# A nanobody at the aromatic patch of an FeS cluster biogenesis protein

A tyrosine marked the centre of this site, surrounded by nanobody side chains and accompanied by a phenylalanine and a tryptophan. It belonged to an FeS cluster biogenesis domain-containing protein from Bacillaceae. All structures, and the effects of all sequence changes, were computed rather than measured.

Target sequence: MKLEISQEAAQWYKEELELQANQSLRLFVRYGGVGGLQPGFSLAVKPEQPKEPLTQTSKEEITFYIEEEDSWYFDGHDLTVKYDASLDEPSFDYNETA

Starting nanobody: QVQLQESGGGLVQAGGSLRLSCAASGSGYRVYLTGWYRQAPGKEREFVAGISSRDDIDYADSVKGRFTISRDNDTVYLQMNSLKPEDTAVYYCAAVFIGYSDSRKYPHYWGQGTQVTVSS

Predicted structure:
Amino acid sequence: MKLEISQEAAQWYKEELELQANQSLRLFVRYGGVGGLQPGFSLAVKPEQPKEPLTQTSKEEITFYIEEEDSWYFDGHDLTVKYDASLDEPSFDYNETA
Amino acid sequence: QVQLQESGGGLVQAGGSLRLSCAASGSGYRVYLTGWYRQAPGKEREFVAGISSRDDIDYADSVKGRFTISRDNDTVYLQMNSLKPEDTAVYYCAAVFIGYSDSRKYPHYWGQGTQVTVSS
Repeated sequence: MKLEISQEAAQWYKEELELQANQSLRLFVRYGGVGGLQPGFSLAVKPEQPKEPLTQTSKEEITFYIEEEDSWYFDGHDLTVKYDASLDEPSFDYNETA
Repeated sequence: QVQLQESGGGLVQAGGSLRLSCAASGSGYRVYLTGWYRQAPGKEREFVAGISSRDDIDYADSVKGRFTISRDNDTVYLQMNSLKPEDTAVYYCAAVFIGYSDSRKYPHYWGQGTQVTVSS
């Protein structure tokens, strides 16, 4: 499973959450929400140090990562985090791993 | 094998309170996510509240400020205050488990449901 984030999305999170250089942002699975890959679940984000990262990437001096305990959610998909300029917010694109 | 046991439903007058419990157990597994859903007659099942093993909490907008989810070891509680007739539904506990030695094992279970009835 691969995690990618655009520079624009990373900048949005850095500003919105007032992140400092070298902080880590976890993408994690929760019950509820809309627009998730699996029905009844969605992704959320929070500042948190990694414990056992499945995958990670760095942009704008922030580490974005997914933990091993969330791997079941992605079920053969990769995640690309983009910026949606029309909504002025990040968006999650789930793409099947080739 | 894993098990979920709900309890605490019943009949209450509007403005009253109830506390639901969801006890989860399973040999070789830990609870990763627990959630409460509800289904009123003729409606779709809807999310109410969720809590993770790291105590990340989420609520549906319709219950924020009135309901509180909490966790004590393997038991998750839903404290429901200021109940309204529209809260009348069957409340279901759901949980995702994860294997201690194999994190690729993540059984997802639903409870049998407990009836909550709020009279006006």

Numbering runs sequentially along each chain and follows no antibody scheme. The target's Y31, F41 and W72 formed an aromatic patch, met by the binder's L33, V96 and H108, with framework residues Y37 and F47 also against Y31. Charged residues lined the rim. Every substitution below was made in the binder, and each variant was compared with the parent sequence, meaning the best design up to that point.

## CDR1 and the aromatic patch

The variant L33->M/T34->S/G35->L/A94->Y was predicted to be highly damaging, and it could not be placed reliably on the target. The binder's L33 had rested against all of the aromatic patch, while T34, G35 and A94 grazed target Y31. Large side chains at 35 and 94 may have crowded that tyrosine or the nanobody's own core.

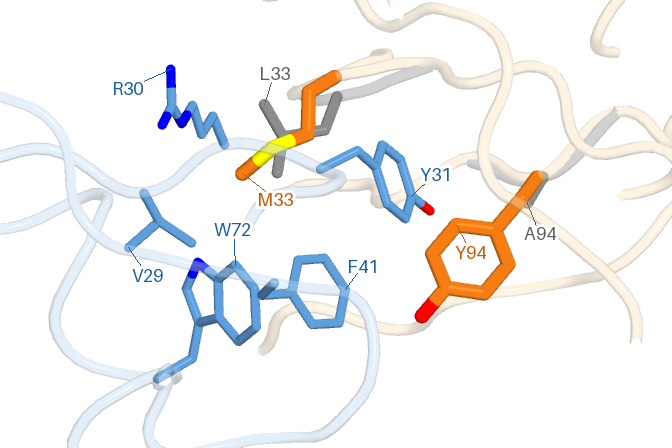
L33->M and A94->Y overlaid on the parent's pose near target Y31, F41 and W72, with old side chains gray, new ones orange and target residues blue. Here and below, any dashes link polar atoms that lie close in one sampled model; a bond that most other predictions lack is treated as absent in the text.

Y32->H/D56->M/S103->K gave a far poorer predicted binder with no dependable pose. Binder Y32 had hydrogen-bonded to target R26 and D70, and S103 had brushed target E68. In CDR2, D56 had lain against target F28 and formed a salt bridge with K46, which methionine could not supply.

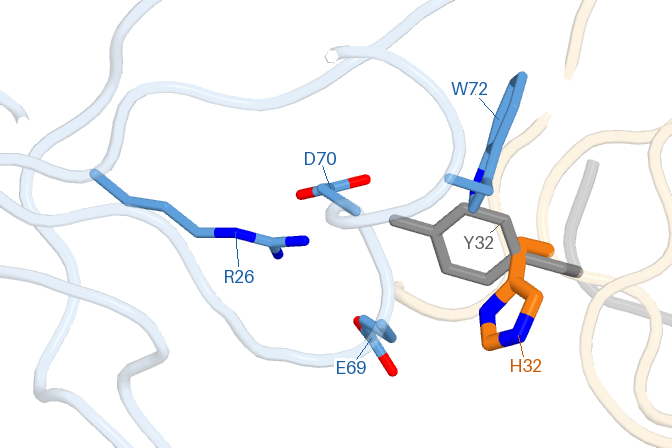
Y32->H overlaid on the parent's pose, with target R26, E69, D70 and W72.

## The charged rim

Predicted affinity was much lower for R30->K/D56->L/A94->V, and the binding mode became uncertain. Lysine kept the charge with which binder R30 had paired with target E69, though with less reach. Leucine at 56 might have suited target F28, but offered K46 no counter-charge.

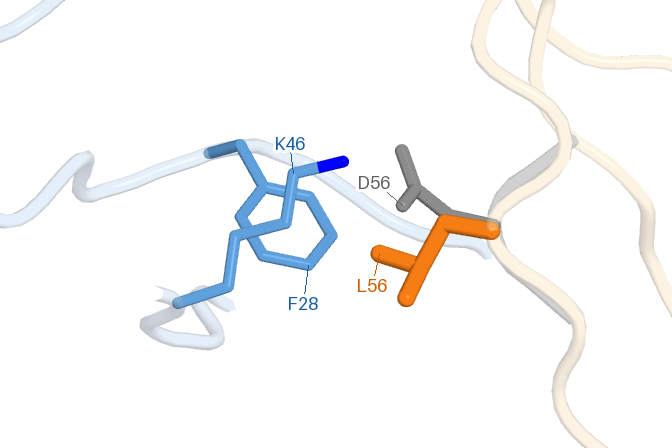
D56->L overlaid on the parent's pose beside target F28 and K46.

R54->E/D56->Y/A94->D was expected to hurt severely, leaving no credible complex. Binder R54 in CDR2 had formed salt bridges with target E48, E67 and E69, despite lying near the positive R26 and K51. Glutamate probably turned that attraction into repulsion, while the same variant removed the acid at 56 and put one near target Y31.

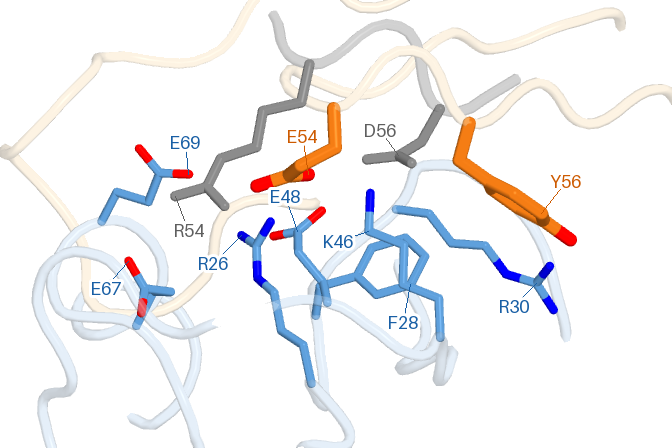
R54->E and D56->Y overlaid on the parent's pose among target F28, K46, E48, E67 and E69.

With Y32->Q/D56->N/D58->L, binding was predicted to be greatly impaired, and the pose was unresolved. The binder lost the ring that had leaned on target E69 and W72, along with the acids that had paired with target K46 and R30. Asparagine resembles aspartate in shape but cannot form a salt bridge.

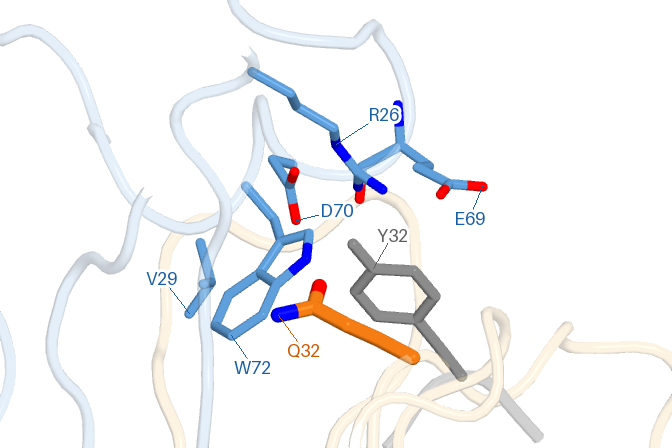
Y32->Q overlaid on the parent's pose near target R26, E69, D70 and W72.

L33->K/D56->G/I98->Q was also a much poorer predicted binder, without a settled orientation. Lysine brought a charge to the aromatic patch, where burying it would probably be costly, and glycine left no side chain for target F28 or K46. Binder I98 had only skimmed target E69.

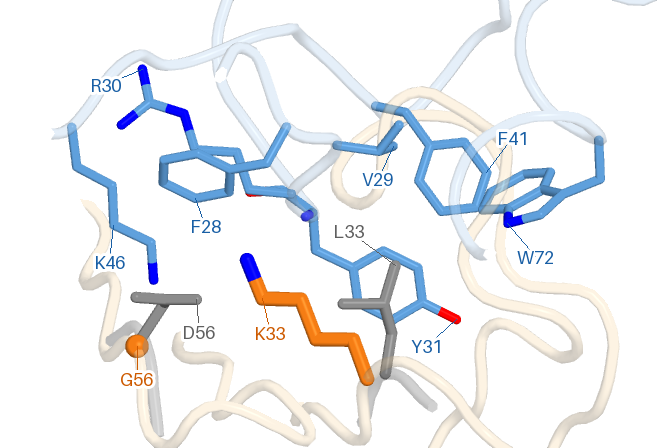
L33->K and D56->G overlaid on the parent's pose, with target F28, Y31, F41, K46 and W72.

## The helical edge and its neighbours

Y32->H/S52->T/K105->S was predicted to be highly advantageous and became the parent sequence. Histidine gave up the tyrosine's hydrogen bond to target R26, kept one to D70, and added bonds to W72 and the backbone of E69. The smaller ring, able to donate and accept hydrogen bonds, may have fitted this helical edge more closely. Binder T52 made slight contact with target V29, and position 105 had no lasting contact before or after.

No substitution could be credited alone. Still, the presence of H32 here suggested that the earlier loss with Y32->H/D56->M/S103->K came from its companions.

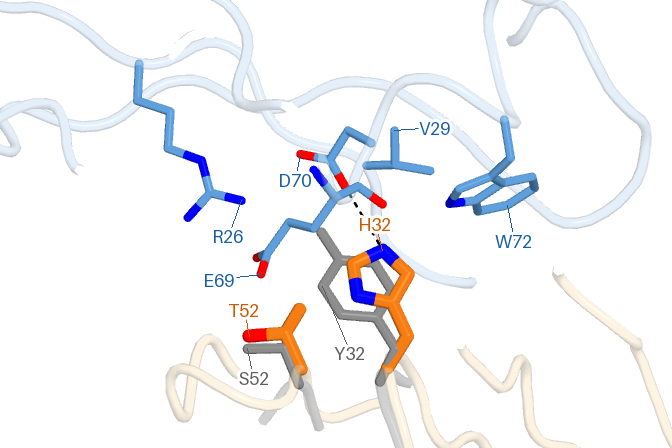
Y32->H and S52->T with target R26, V29, E69, D70 and W72.

T52->I/D58->E/V96->L/Y106->T was predicted to impair binding sharply, and no trustworthy pose emerged. In CDR3, V96 had fitted against target F41 and W72, while Y106 touched W72 and hydrogen-bonded to S71 and the E68 backbone. Threonine was probably too short to replace that tyrosine, and the other substitutions all added bulk.

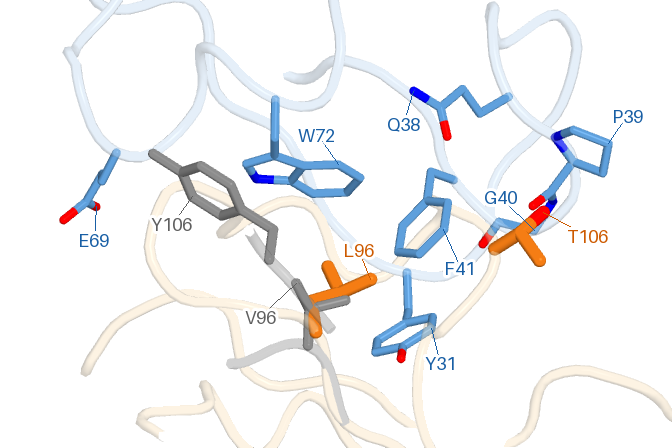
Y106->T and V96->L overlaid on the parent's pose near target Y31, F41, E69 and W72.

For L33->I/G35->V/D58->Y, predicted affinity fell steeply and the placement was unreliable. Tyrosine removed the binder's salt bridge to target R30. Isoleucine and valine both branch close to the backbone, which may have been awkward beside target Y31, where leucine and glycine had sat.

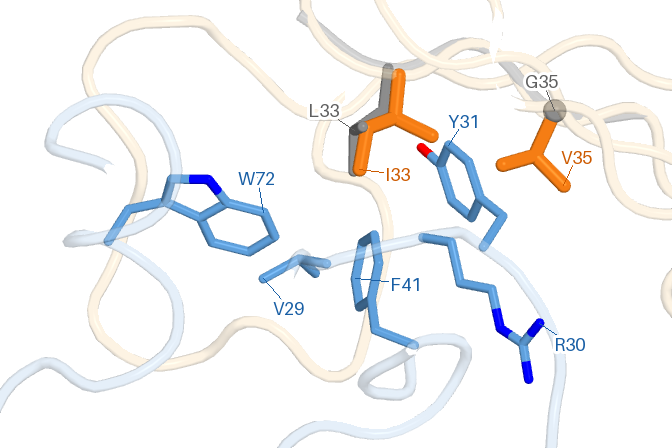
L33->I and G35->V overlaid on the parent's pose against target V29, Y31, F41 and W72.

S53->N/G99->P/Y100->R/R104->S was predicted to improve binding, and all of it was carried forward. Binder S53 had hardly reached target E69, whereas the longer asparagine hydrogen-bonded to it. Binder H32 also settled against target D70. The CDR3 substitutions made no persistent target contact, so any contribution from them was presumably indirect, perhaps through proline stiffening the loop.

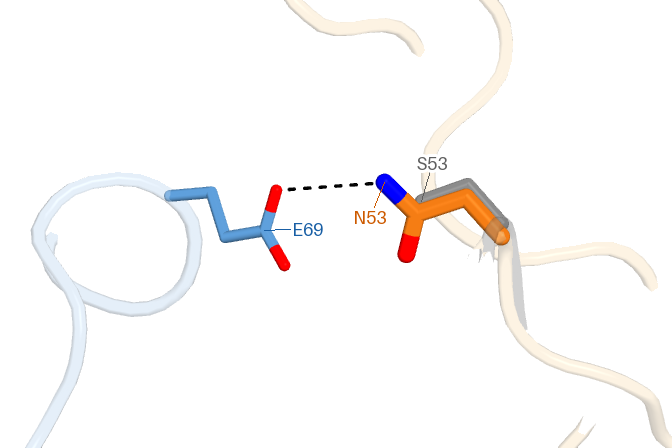
S53->N beside target E69.

## CDR2 and the acidic cluster

N53->K/R54->I/D58->E was expected to hurt badly, and its docking was uncertain. It replaced the asparagine bonded to target E69 and removed the arginine's salt bridges to E48, E67 and E69. A positive charge one position earlier did not rescue the variant, suggesting that placement mattered as well as charge.

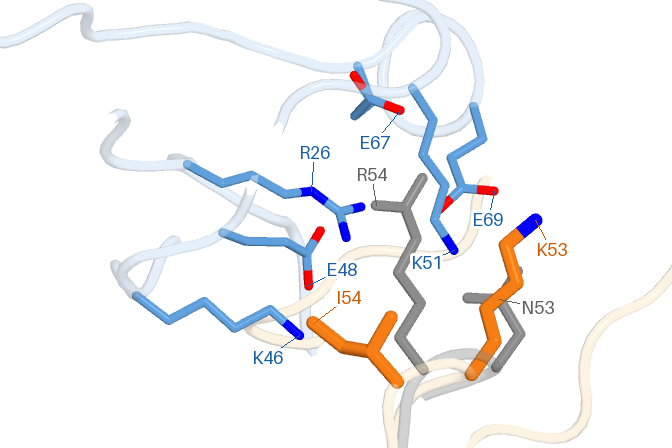
R54->I and N53->K overlaid on the parent's pose among target R26, E48, K51, E67 and E69.

A far poorer predicted binder, again lacking a firm pose, came from L33->M/G35->A/N53->D/R54->N. Aspartate put a negative charge beside target E69 just as the neighbouring positive charge disappeared. The changes at binder 33 and 35 may also have disturbed the fit around target Y31.

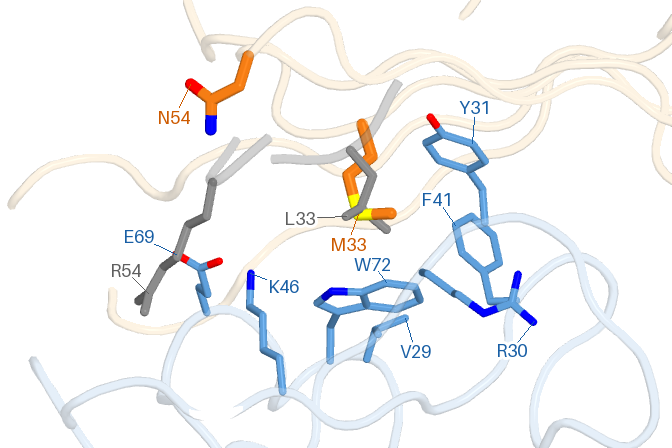
L33->M and R54->N with target Y31, F41, K46, E69 and W72.

T52->G/R54->S/D56->E/D58->E was predicted to be very damaging, with no convincing complex. Binder T52 had by then come to rest against target F28, and glycine removed that side chain. The glutamates preserved the charges facing target K46 and R30, but serine could not span the acidic cluster as arginine had.

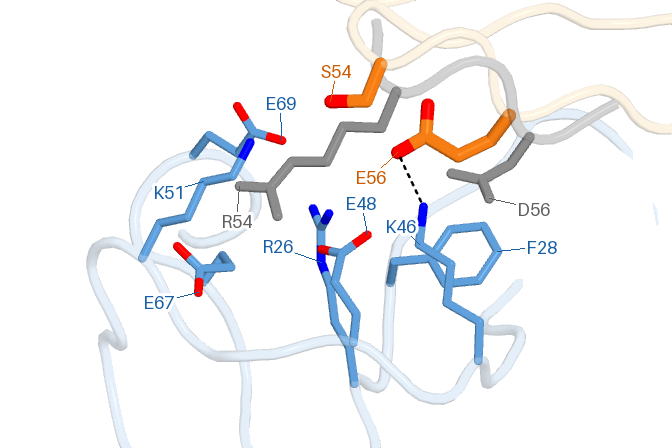
R54->S and D56->E with target F28, K46, E48, E67 and E69.

Modelled affinity dropped heavily with H32->V/T52->F/D56->W/V96->W, whose pose remained undefined. Valine could not make the histidine's side-chain hydrogen bonds to target E69, D70 and W72. Large rings also replaced compact residues against target F28, F41 and W72, probably exceeding the available room.

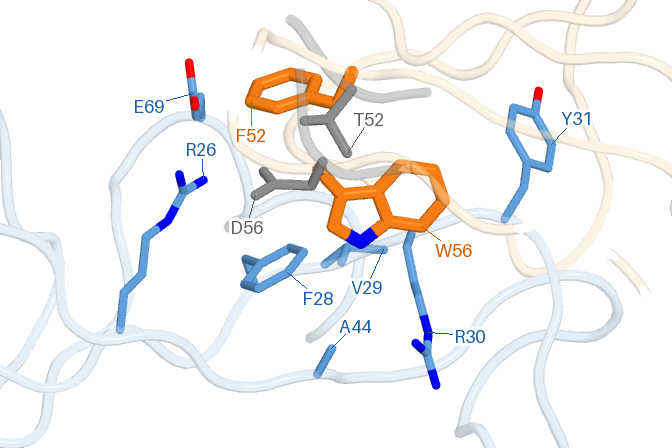
D56->W and T52->F overlaid on the parent's pose near target R26, F28, V29 and R30.

T34->I/R54->W/I98->V was likewise predicted to impair binding greatly and yielded no reliable arrangement. Binder T34 had only grazed target Y31, and I98 had leaned on E69. The likeliest cause was tryptophan at 54, which offered bulk but no charge to the target's glutamates.

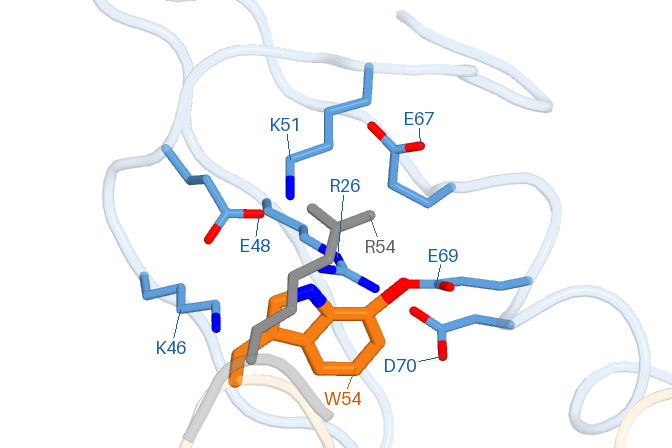
R54->W among target R26, E48, K51, E67 and E69.

## CDR3 and the periphery

T52->S/P99->G/R100->Y/S104->R, a return to the starting residues at those positions, was a much poorer predicted binder, and it sat differently on the target. Binder 52 lost its contact with target F28, while G99 and Y100 made backbone hydrogen bonds to target Y13 and V45, respectively. Those bonds belonged to the shifted pose and did not signal a gain. Threonine's methyl group or proline's rigidity may have helped maintain the parent's arrangement.

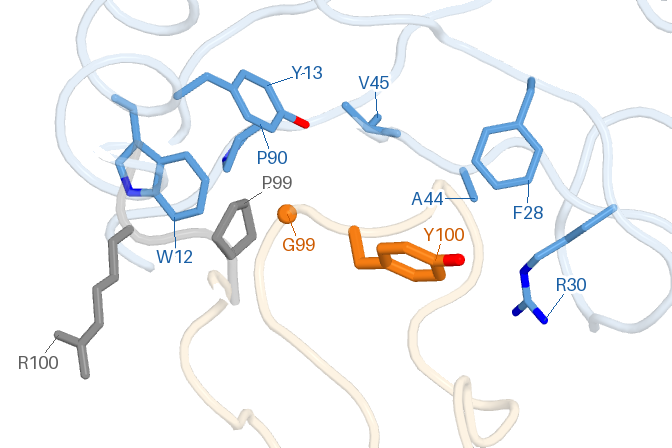
R100->Y and P99->G with the parent overlaid on the new pose, near target W12, Y13, A44 and V45.

T34->L/D55->G/P107->S was predicted to be advantageous and became the parent sequence. Leucine, like threonine, only brushed target Y31, and binder positions 55 and 107 stayed clear of the target, so direct contacts did not explain the gain. Elsewhere, binder I98 met target W72, S103 formed a backbone-to-backbone hydrogen bond with W72, and Y106 bonded to Q38. Binder H32 lost its close packing with target D70 and its hydrogen bond to W72. Changing a glycine or proline alters backbone freedom, which may have let the loops resettle.

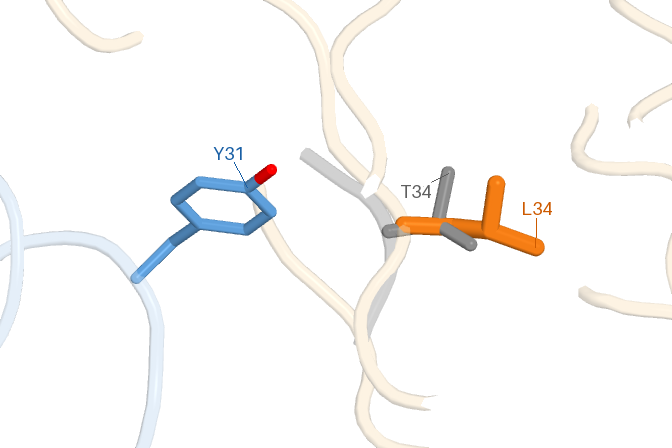
T34->L next to target Y31.

Predicted affinity was lower for A94->T/I98->M/S103->Q/S105->V, though the loss was not drastic. Binder T94 gained a hydrogen bond to target Y31, M98 retained the W72 contact, and V105 lost a faint one. S103 had hydrogen-bonded to the side chain and backbone of target E68 and to the W72 backbone; glutamine bonded to target E52 and S71 instead. The small serine may have held CDR3 more snugly against the helical edge.

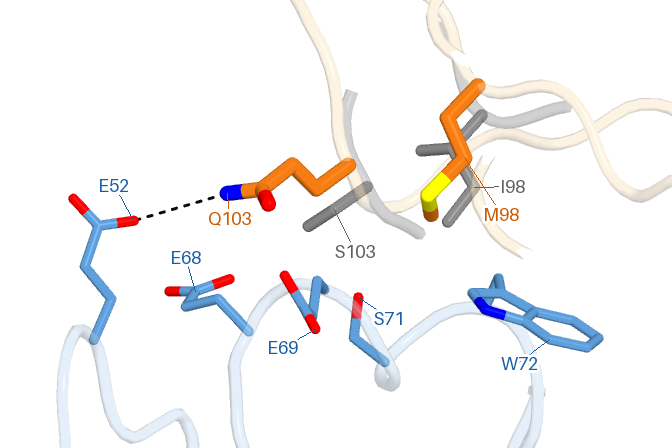
S103->Q and I98->M with target E52, E68, E69, S71 and W72.

L34->T/R100->Y/S105->K was predicted to be tolerated, with essentially no change, and the parent sequence was retained. Binder 34 still grazed target Y31, 105 still grazed W72, and 100 remained out of contact. Unless the effects cancelled, this suggested that the earlier gain involving L34 owed more to G55 or S107.

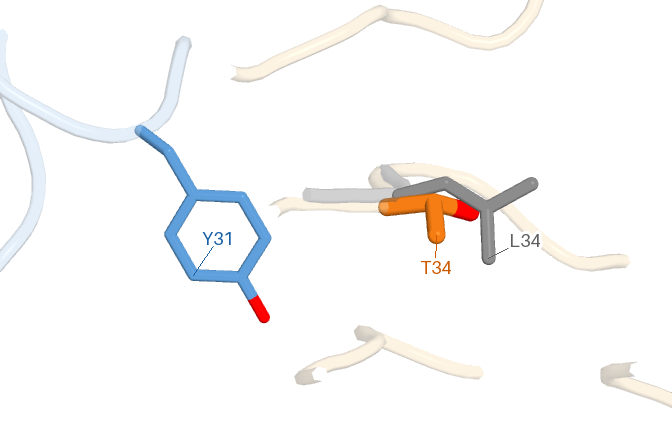
L34->T next to target Y31.

## The whole interface

The best design carried Y32->H/T34->L/S52->T/S53->N/D55->G/G99->P/Y100->R/R104->S/K105->S/P107->S. It was a far better predicted binder than the starting nanobody, with a confidently modelled interface.

Final nanobody: QVQLQESGGGLVQAGGSLRLSCAASGSGYRVHLLGWYRQAPGKEREFVAGITNRGDIDYADSVKGRFTISRDNDTVYLQMNSLKPEDTAVYYCAAVFIPRSDSSSYSHYWGQGTQVTVSS

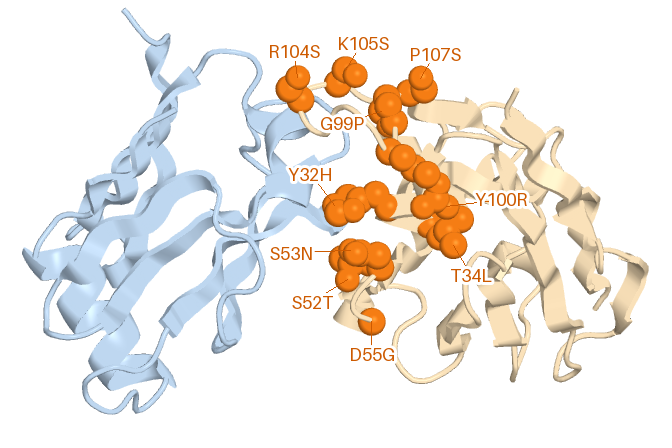
The final complex, with the target pale blue, the binder pale orange and side chains that differ from the start as orange spheres.

Because substitutions always came in groups, preferences at single positions remained inferences. At the target's Y31, F41 and W72, the predictions favored compact hydrophobic side chains at binder 33 and 96, very small residues at 35 and 94, and the surrounding rings of Y37, F47, Y106 and H108. Along the helical edge, from target E68 to W72, they favored modestly sized hydrogen-bonding residues: H32, N53 and S103. Binder T52 supplied a small contact with target F28.

At the rim, the predictions favored matched charges, with binder R54 facing target E48, E67 and E69, binder D56 facing target K46, and binder D58 facing target R30. Every variant that altered one of these was predicted to bind far worse, including those that lengthened aspartate to glutamate. The changes to avoid were removing or reversing those charges, adding bulk or charge at the aromatic patch, and lengthening the side chain at binder 103.